Sequence changes in a minibinder against a CRP-like cAMP-binding protein

The target is a CRP-like cAMP-binding protein: MTMTAPDRVEQGARAALRHCPQLRSLDPATVDALARAATVRRYAAGEAVFRAGDAGDAMFVLLHGSVVSRLTSSAGDVVDLGAAAVGHGFGYFELLDPGPRTEDAVAVRDSSVLVLPATAVRRALQTNPATLLALAGDLVRIVRLSNRARAGRTFHPVPRRVAGLLLELEHHGDRVDFGGPQTLLAQRLGIARQTLNTALRALAERGLIRLHPGGRGATIDRPALVAYAAGSR

The starting minibinder is: MSRSEKVIKEAKEIYELGMEVLGNSKDEKIQKLLKDLKESIEKYENSELSEEEIKKLKEQIDDLEFKVFVAMLLKDHEENQ

Structure prediction before any mutation:
């Protein structure tokens, strides 16, 4: 085996480009040009691939591991915007709308990415309109997912999500067993225990449930709870 | 050489490399990819493929080439550290 490390990266970059759903429509000459410009970078768990405010000077393809996009509020709260799938591209927003990065991309496991310089990708897009359409389609998908998440928070407040969970739990007649302390229910919903408790009290005040002493179960009005979870009440 | 013959030849070549690099993988998804590609090669050998069949076979080829690249990349890292 006499291939140099740069030759292996270039060969592997062609494979990654042909595999990547956003980039696989590139013509062969363009794939070759991008593959020659590409590099591989490794990140340990917890390292950022980029941070908000960084220059948008590259696009990436996730080769191995897991990378998550995050926003951080001025108060320090973190919101996960989604994970890059292995073999898919990420970090291309600033190729389409130039400016500093608007979010963090963080490796949540040891990860490797293919790095494609922004100048090379922009040149590729000028001659490959199908690829530009693929990136636009990916953006539309992201916007639709974001819209559904926002609608869910608007139309399915925490008490409605709790109602839905209670309807799925193991029961005997109208009695529901939480299967453990309320902290486990809160973990399943991704909320704080105090938030869950407030929601359970709100459901009880609406007459939809009656909490049992000790907080390990409830008696539910199943027809009313079904209607409430569906948003018709 | 026809388009069908070229794609089948490429599939055979990547299958051989995939078996060399990934044949002993414990990952069930990788073993399924190898098995499915072998079955596609056997099914399509000496056949003229439709455009849909060529597209599907190229996707299998591309997926395996990618897995091989990642595996070789990770092996080179381990050996050089």

Every structure and binding outcome described here is a computed prediction rather than a measurement.

1. The first variant is F66->L + F69->E + D76->R, all on binder helix 3. F66 sits among target A16, H19, L63, V86 and G87, F69 covers target G12 and L63, and D76 forms a salt bridge with target R8. The combination is predicted to destabilize the complex severely, leaving no reliable binding mode. Shrinking one aromatic residue, charging another and reversing the charge opposite an arginine could each do harm. The starting design remains the parent sequence, the best so far.

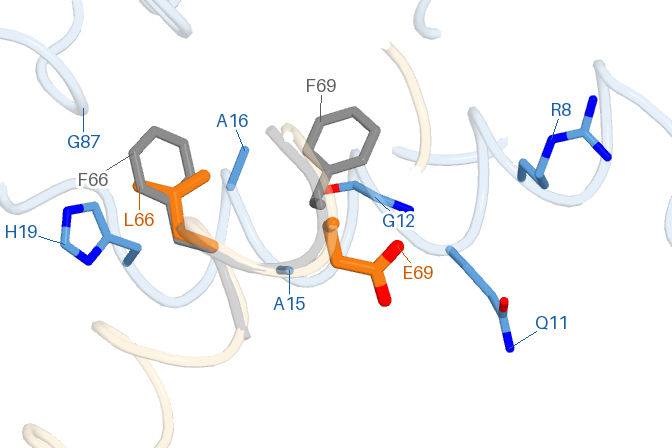
F66->L and F69->E laid onto the earlier pose near target G12, A16 and H19, with old side chains gray, new ones orange and target residues blue. The close-ups each come from a single predicted structure, whose polar contacts are dashed; the text counts only contacts that most of the models share.

2. D62->Y + F66->L + D76->W changes the same phenylalanine and the aspartates that meet target R18 and R8, respectively. The calculation strongly disfavors it and cannot place the binder with confidence. Both variants so far lose the F66 ring and the D76 charge, so either could be responsible.

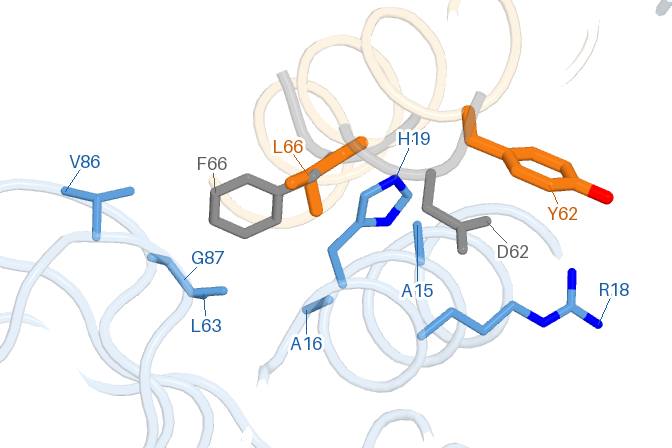
F66->L and D62->Y with target A16, R18, H19 and V86.

3. In L17->Y + D62->Y + V70->I, L17 on helix 1 has no stable partner, D62 leans on target R18, and V70 rests on target L63. The variant is computed to be unfavorable. Y62 and I70 keep those partners and Y17 gains none, while binder H77 loses its hydrogen bond to target R42. The added bulk may subtly alter how helix 3 sits.

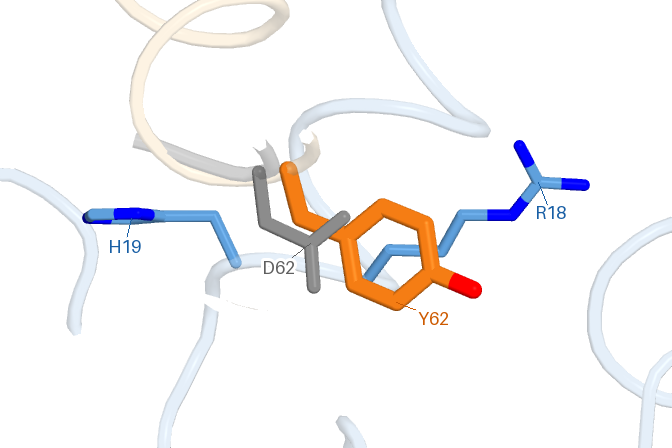
D62->Y beside target R18 and H19.

4. E10->N + D63->S removes two acids, E10 making no lasting contact and D63 lying against target H19. This pair is predicted to stabilize the complex, and both mutations enter the parent sequence. N10 stays unengaged, S63 only grazes the histidine, and binder E65 now meets target A15. Reducing negative charge or crowding may let the helix settle, though the two effects cannot be separated.

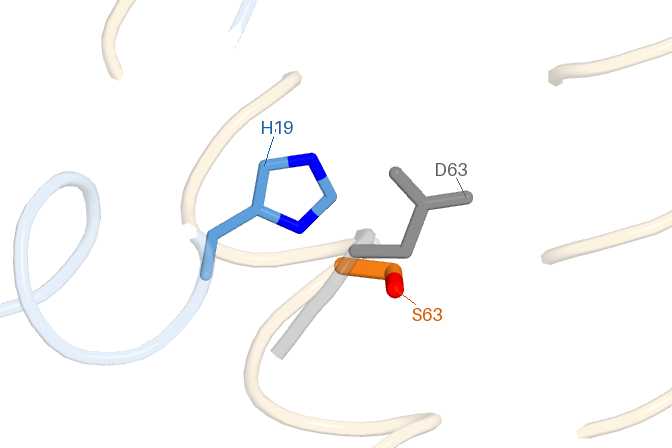
D63->S next to target H19.

5. K6->E + E20->K + F69->Y reverses two helix 1 charges outside the interface and adds a hydroxyl to the ring over target G12 and L63. It is disfavored by the calculation. The binder shifts, bringing Y69 to target Q11 and A15 and moving L73 from target V40 to R8 and V9. Binder D62 and E65 lose their packing against target R18 and A15, respectively, which may outweigh the gains.

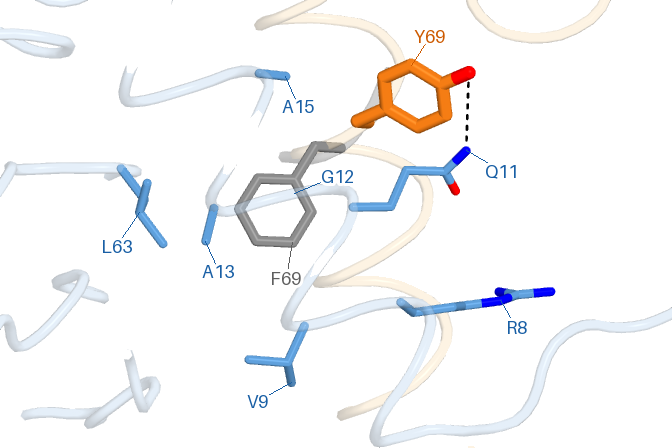
F69->Y among target Q11, G12, A15 and L63.

6. F66->Y + L74->Q alters the ring in the target pocket around A16 and V86, and the leucine against target H64. The result is computed to be unfavorable. Y66 touches target A15, A16 and H19 but no longer L63, V86 or G87, suggesting that the largely nonpolar pocket accommodates a hydroxyl poorly. Q74 keeps its partner and binder Q81 gains a hydrogen bond to target D110, but the salt bridge from D76 to target R8 is among the losses.

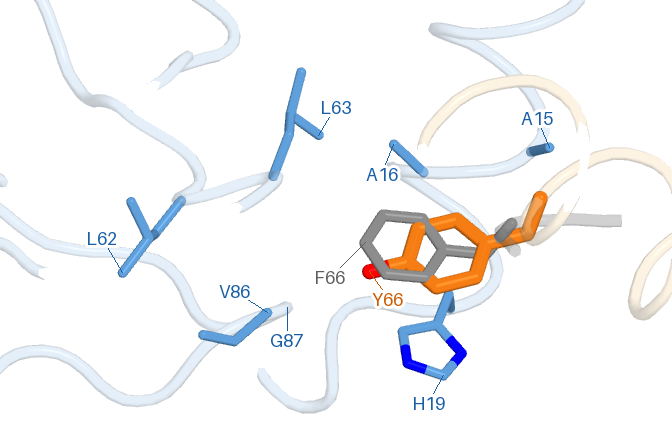
F66->Y with target A15, A16, H19, L63 and V86.

7. K6->E + E65->A + F69->Y changes the unengaged K6, the glutamate against target A15, and the ring over target G12 and L63. The calculation favors this variant, which becomes the parent sequence. Y69 and L73 move as in variant 5, and A65 just brushes target A15, but D62 stays on target R18. The two variants differ only at binder positions 20 and 65, so the small alanine may make room for the shift, or E20->K may have been the earlier liability.

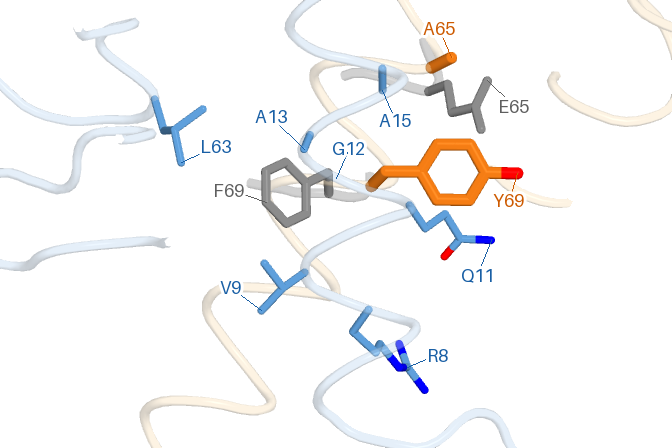
F69->Y and E65->A near target Q11, G12 and A15.

8. D62->L + N80->E replaces the aspartate on target R18 and a near-terminal asparagine that skims target A5. It is predicted to destabilize the complex greatly, and no well-defined arrangement emerges. Leucine offers a neighboring arginine no charge complement, a plausible cause, although N80->E may contribute.

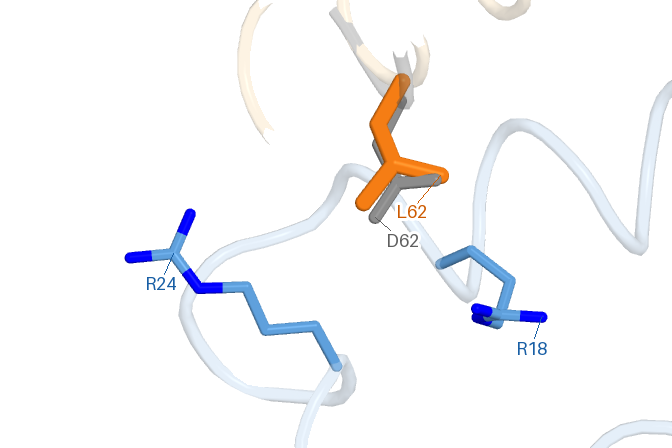
D62->L beside target R18 and R24.

9. E59->Y + L73->T changes a glutamate with no regular partner and the leucine against target R8 and V9. Predicted stability is essentially unchanged, and the parent sequence is kept. In a shifted pose, Y59 packs against and hydrogen-bonds to target R24, T73 makes a backbone hydrogen bond with target R42, and binder N10 and E13 reach target R14 and Q11. Y69 leaves target Q11 and A15, so gains and losses seem to cancel.

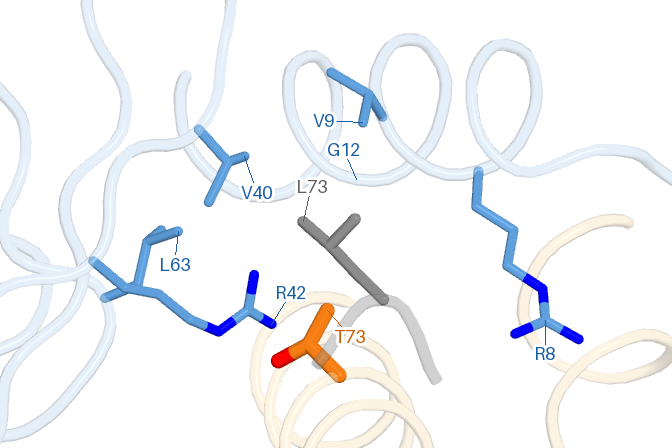
L73->T with target R8, V9, V40 and R42.

10. In I14->V + E59->S + D62->E, only D62 starts with a consistent partner, target R18. The set is computed to be unfavorable. E62 trades that packing for a salt bridge with target R24, which S59 scarcely reaches, and V14 stays off the target. The trade may be a poor one, or the smaller valine may loosen the binder's own packing.

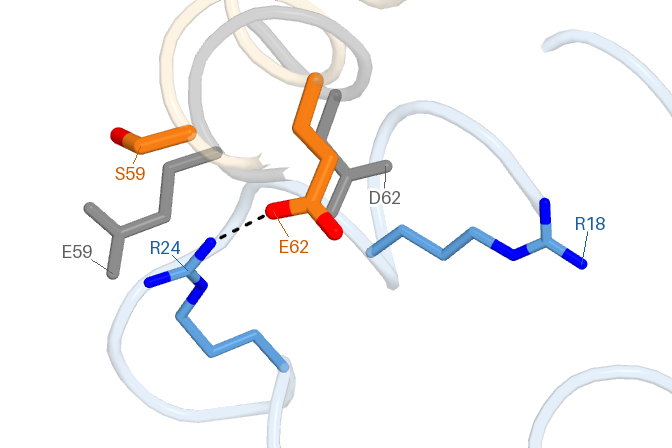
D62->E and E59->S near target R18 and R24.

11. F66->I + K67->L + E78->R replaces the pocket phenylalanine and two residues in glancing contact with target V86 and R42, respectively. The calculation disfavors it heavily, and the binder's position becomes uncertain. A beta-branched isoleucine probably cannot substitute for a flat ring, and R78 may also repel target R42.

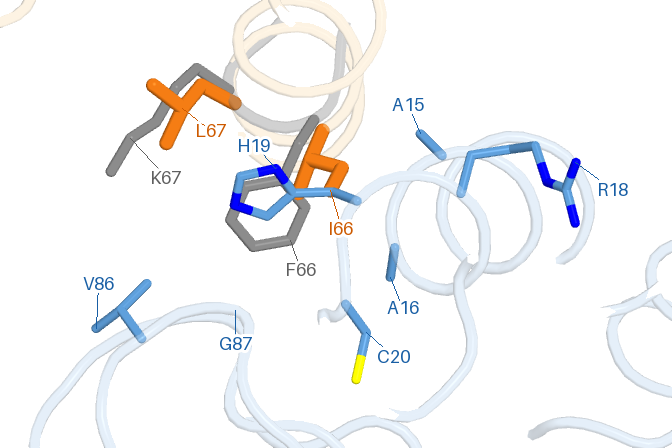
F66->I and K67->L laid onto the earlier pose, with target A16, H19, V86 and G87.

12. N10->E + S63->D + Y69->F restores three starting residues. N10 has no persistent contact, S63 grazes target H19, and Y69 lies on target Q11 and A15. The change is computed to be about neutral, so the parent sequence stands. D63 hydrogen-bonds to target H19, and the binder shifts, returning F69 to target G12 and L63 and L73 to target V40. Only K6->E and E65->A now distinguish this variant from the start, which suggests that either ring can serve at position 69.

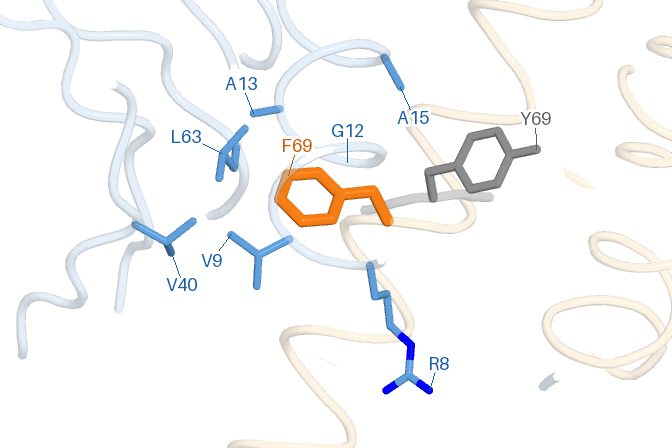
Y69->F among target G12, A15, V40 and L63.

13. S63->D + A65->E + Y69->F repeats two of those reversions and adds one at the alanine that brushes target A15. It is predicted to destabilize the complex. D63 and F69 find the same partners as in variant 12, and E65 forms a salt bridge with target R18, while binder M72 and L73 leave target R8. Taken with variants 5, 7 and 12, this hints that alanine suits position 65 better despite that bridge, though no comparison isolates it.

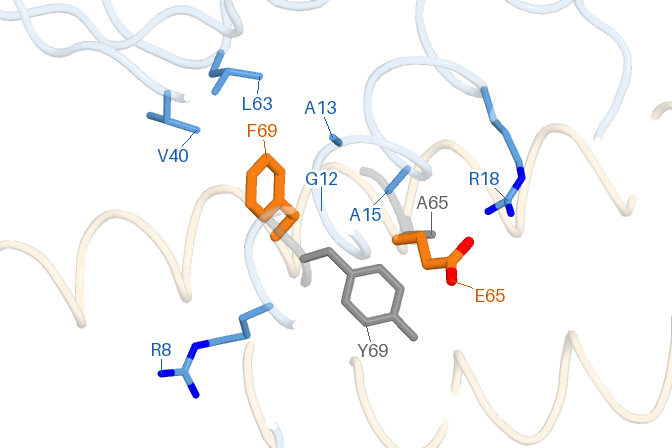
Y69->F and A65->E with target G12, A15, R18 and L63.

14. E59->D + F66->W + Y69->M shortens a free glutamate, enlarges the ring in the target pocket, and replaces the tyrosine on target Q11 and A15. The variant is computed to be highly unfavorable, with no dependable docking geometry. Tryptophan may be too large for the pocket, and a flexible methionine may cover the target helix less well than a ring.

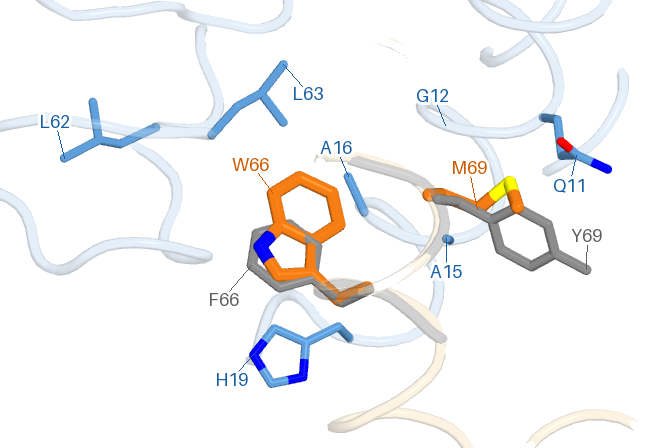
F66->W and Y69->M laid onto the earlier pose, near target Q11, A15, A16 and H19.

15. K67->W + L74->Y + D76->E changes the lysine at the edge of target V86, the leucine on target H64, and the aspartate paired with target R8. It is strongly disfavored by the calculation. W67 rests on target V86 and E76 keeps the salt bridge, while Y74 hardly reaches the histidine. The larger rings may fit badly, but these contacts do not explain so large a penalty.

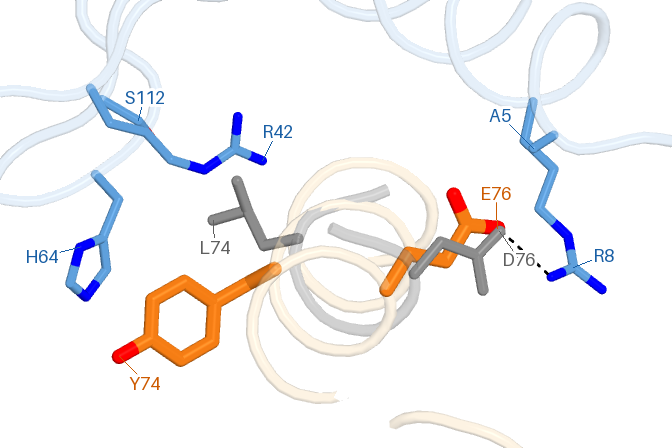
D76->E and L74->Y with target R8, R42 and H64.

16. D62->I + S63->V + D76->P replaces polar residues facing target R18, H19 and R8, respectively. This is predicted to destabilize the complex sharply, and the model offers no trustworthy placement. Two acids are lost opposite arginines, and helix 3 may itself suffer, since beta-branched residues are less suited to helices and proline interrupts their backbone hydrogen bonding.

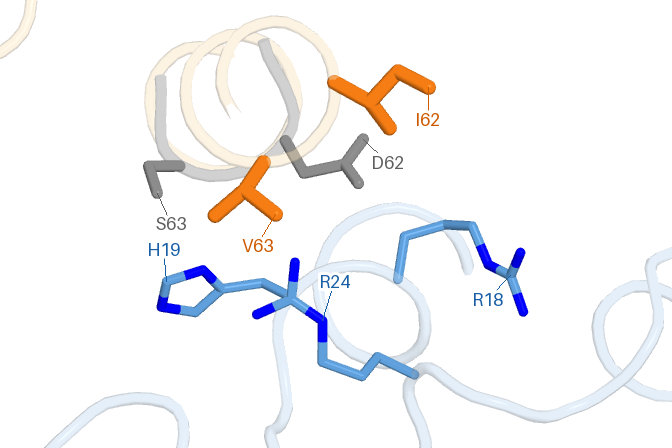
D62->I and S63->V laid onto the earlier pose beside target R18, H19 and R24.

17. M1->Y + D62->E + H77->E changes the binder's unengaged first residue, the aspartate on target R18, and the histidine against target R42. The variant is computed to be favorable and becomes the parent sequence. E77 forms a salt bridge with target R42 and hydrogen-bonds to target H64 and S112. E62 keeps target R18 while pairing with target R24, and Y1 only skims target P28. The binder shifts, bringing its R3 to the backbone of target R24 and taking Y69 off target Q11 and A15. Better charge pairing is the likely reason, but no mutation is isolated, and variant 10 shows that D62->E does not guarantee a gain.

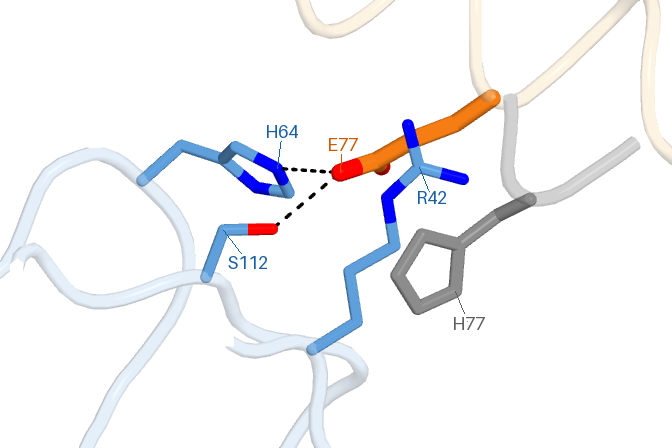
H77->E with target R42, H64 and S112, the old binder laid onto the new pose.

18. N10->Q + E62->Q + Y69->L alters both contacting helices. N10 now lies against target Q11 and R14 and hydrogen-bonds to the backbone of that glutamine, E62 engages target R18 and R24, and Y69 covers target G12. The calculation disfavors the variant by a wide margin and finds no convincing bound arrangement. The longer Q10 may miss the backbone, Q62 cannot form a salt bridge, and L69 lacks a flat face to lay over glycine.

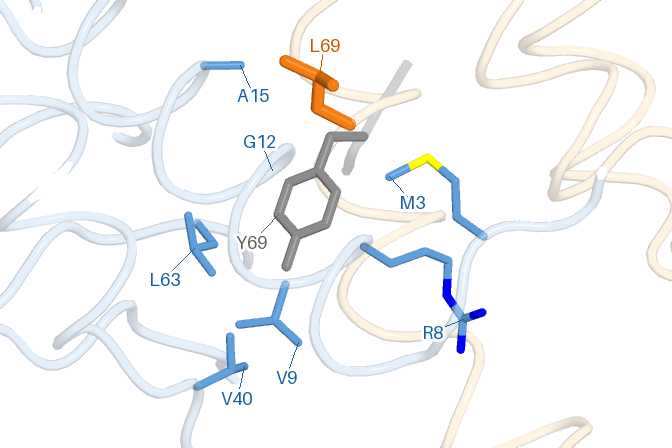
Y69->L near target V9, G12, A15 and L63.

The best design overall is variant 17: YSRSEEVIKNAKEIYELGMEVLGNSKDEKIQKLLKDLKESIEKYENSELSEEEIKKLKEQIESLAFKVYVAMLLKDEEENQ

It carries M1->Y + K6->E + E10->N + D62->E + D63->S + E65->A + F69->Y + H77->E. The calculation strongly favors it over the start and models its interface with confidence.

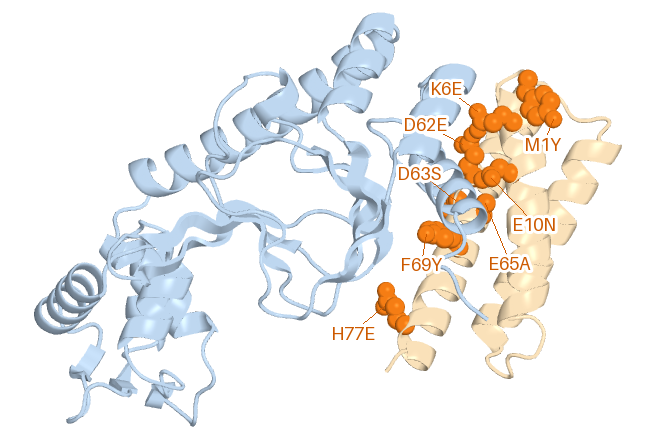
The final complex, with the target pale blue, the binder pale orange and side chains that differ from the start as orange spheres.

Against this target, the predictions favor an aromatic center on helix 3 flanked by acids. Binder position 66 is best left as phenylalanine, against target A16, H19, L63, V86 and G87, since every variant replacing it is disfavored, though each also carries other mutations. Position 69 suits phenylalanine or tyrosine over target G12, and leucines at 73 and 74 cover target L63 and H64. A small residue at 65 appears helpful.

Around that center, the favored design meets the target's arginines with glutamates: E6 pairs with target R18, E59 and E62 with target R24, and E77 with target R42. Helix 1 widens the modelled interface, with polar N10 and E13 at target Q11 and nonpolar V7 and L17 against target R18 and R8.

The predictions argue against non-aromatic residues at 66 or 69, loss of the acid at 62, and bulky rings at 67 and 74 together. Variants replacing D76 also fare badly, although that residue is not among the final contacts. All these cautions come from combined mutations, and a new salt bridge does not by itself ensure a predicted gain, as variants 10 and 13 show.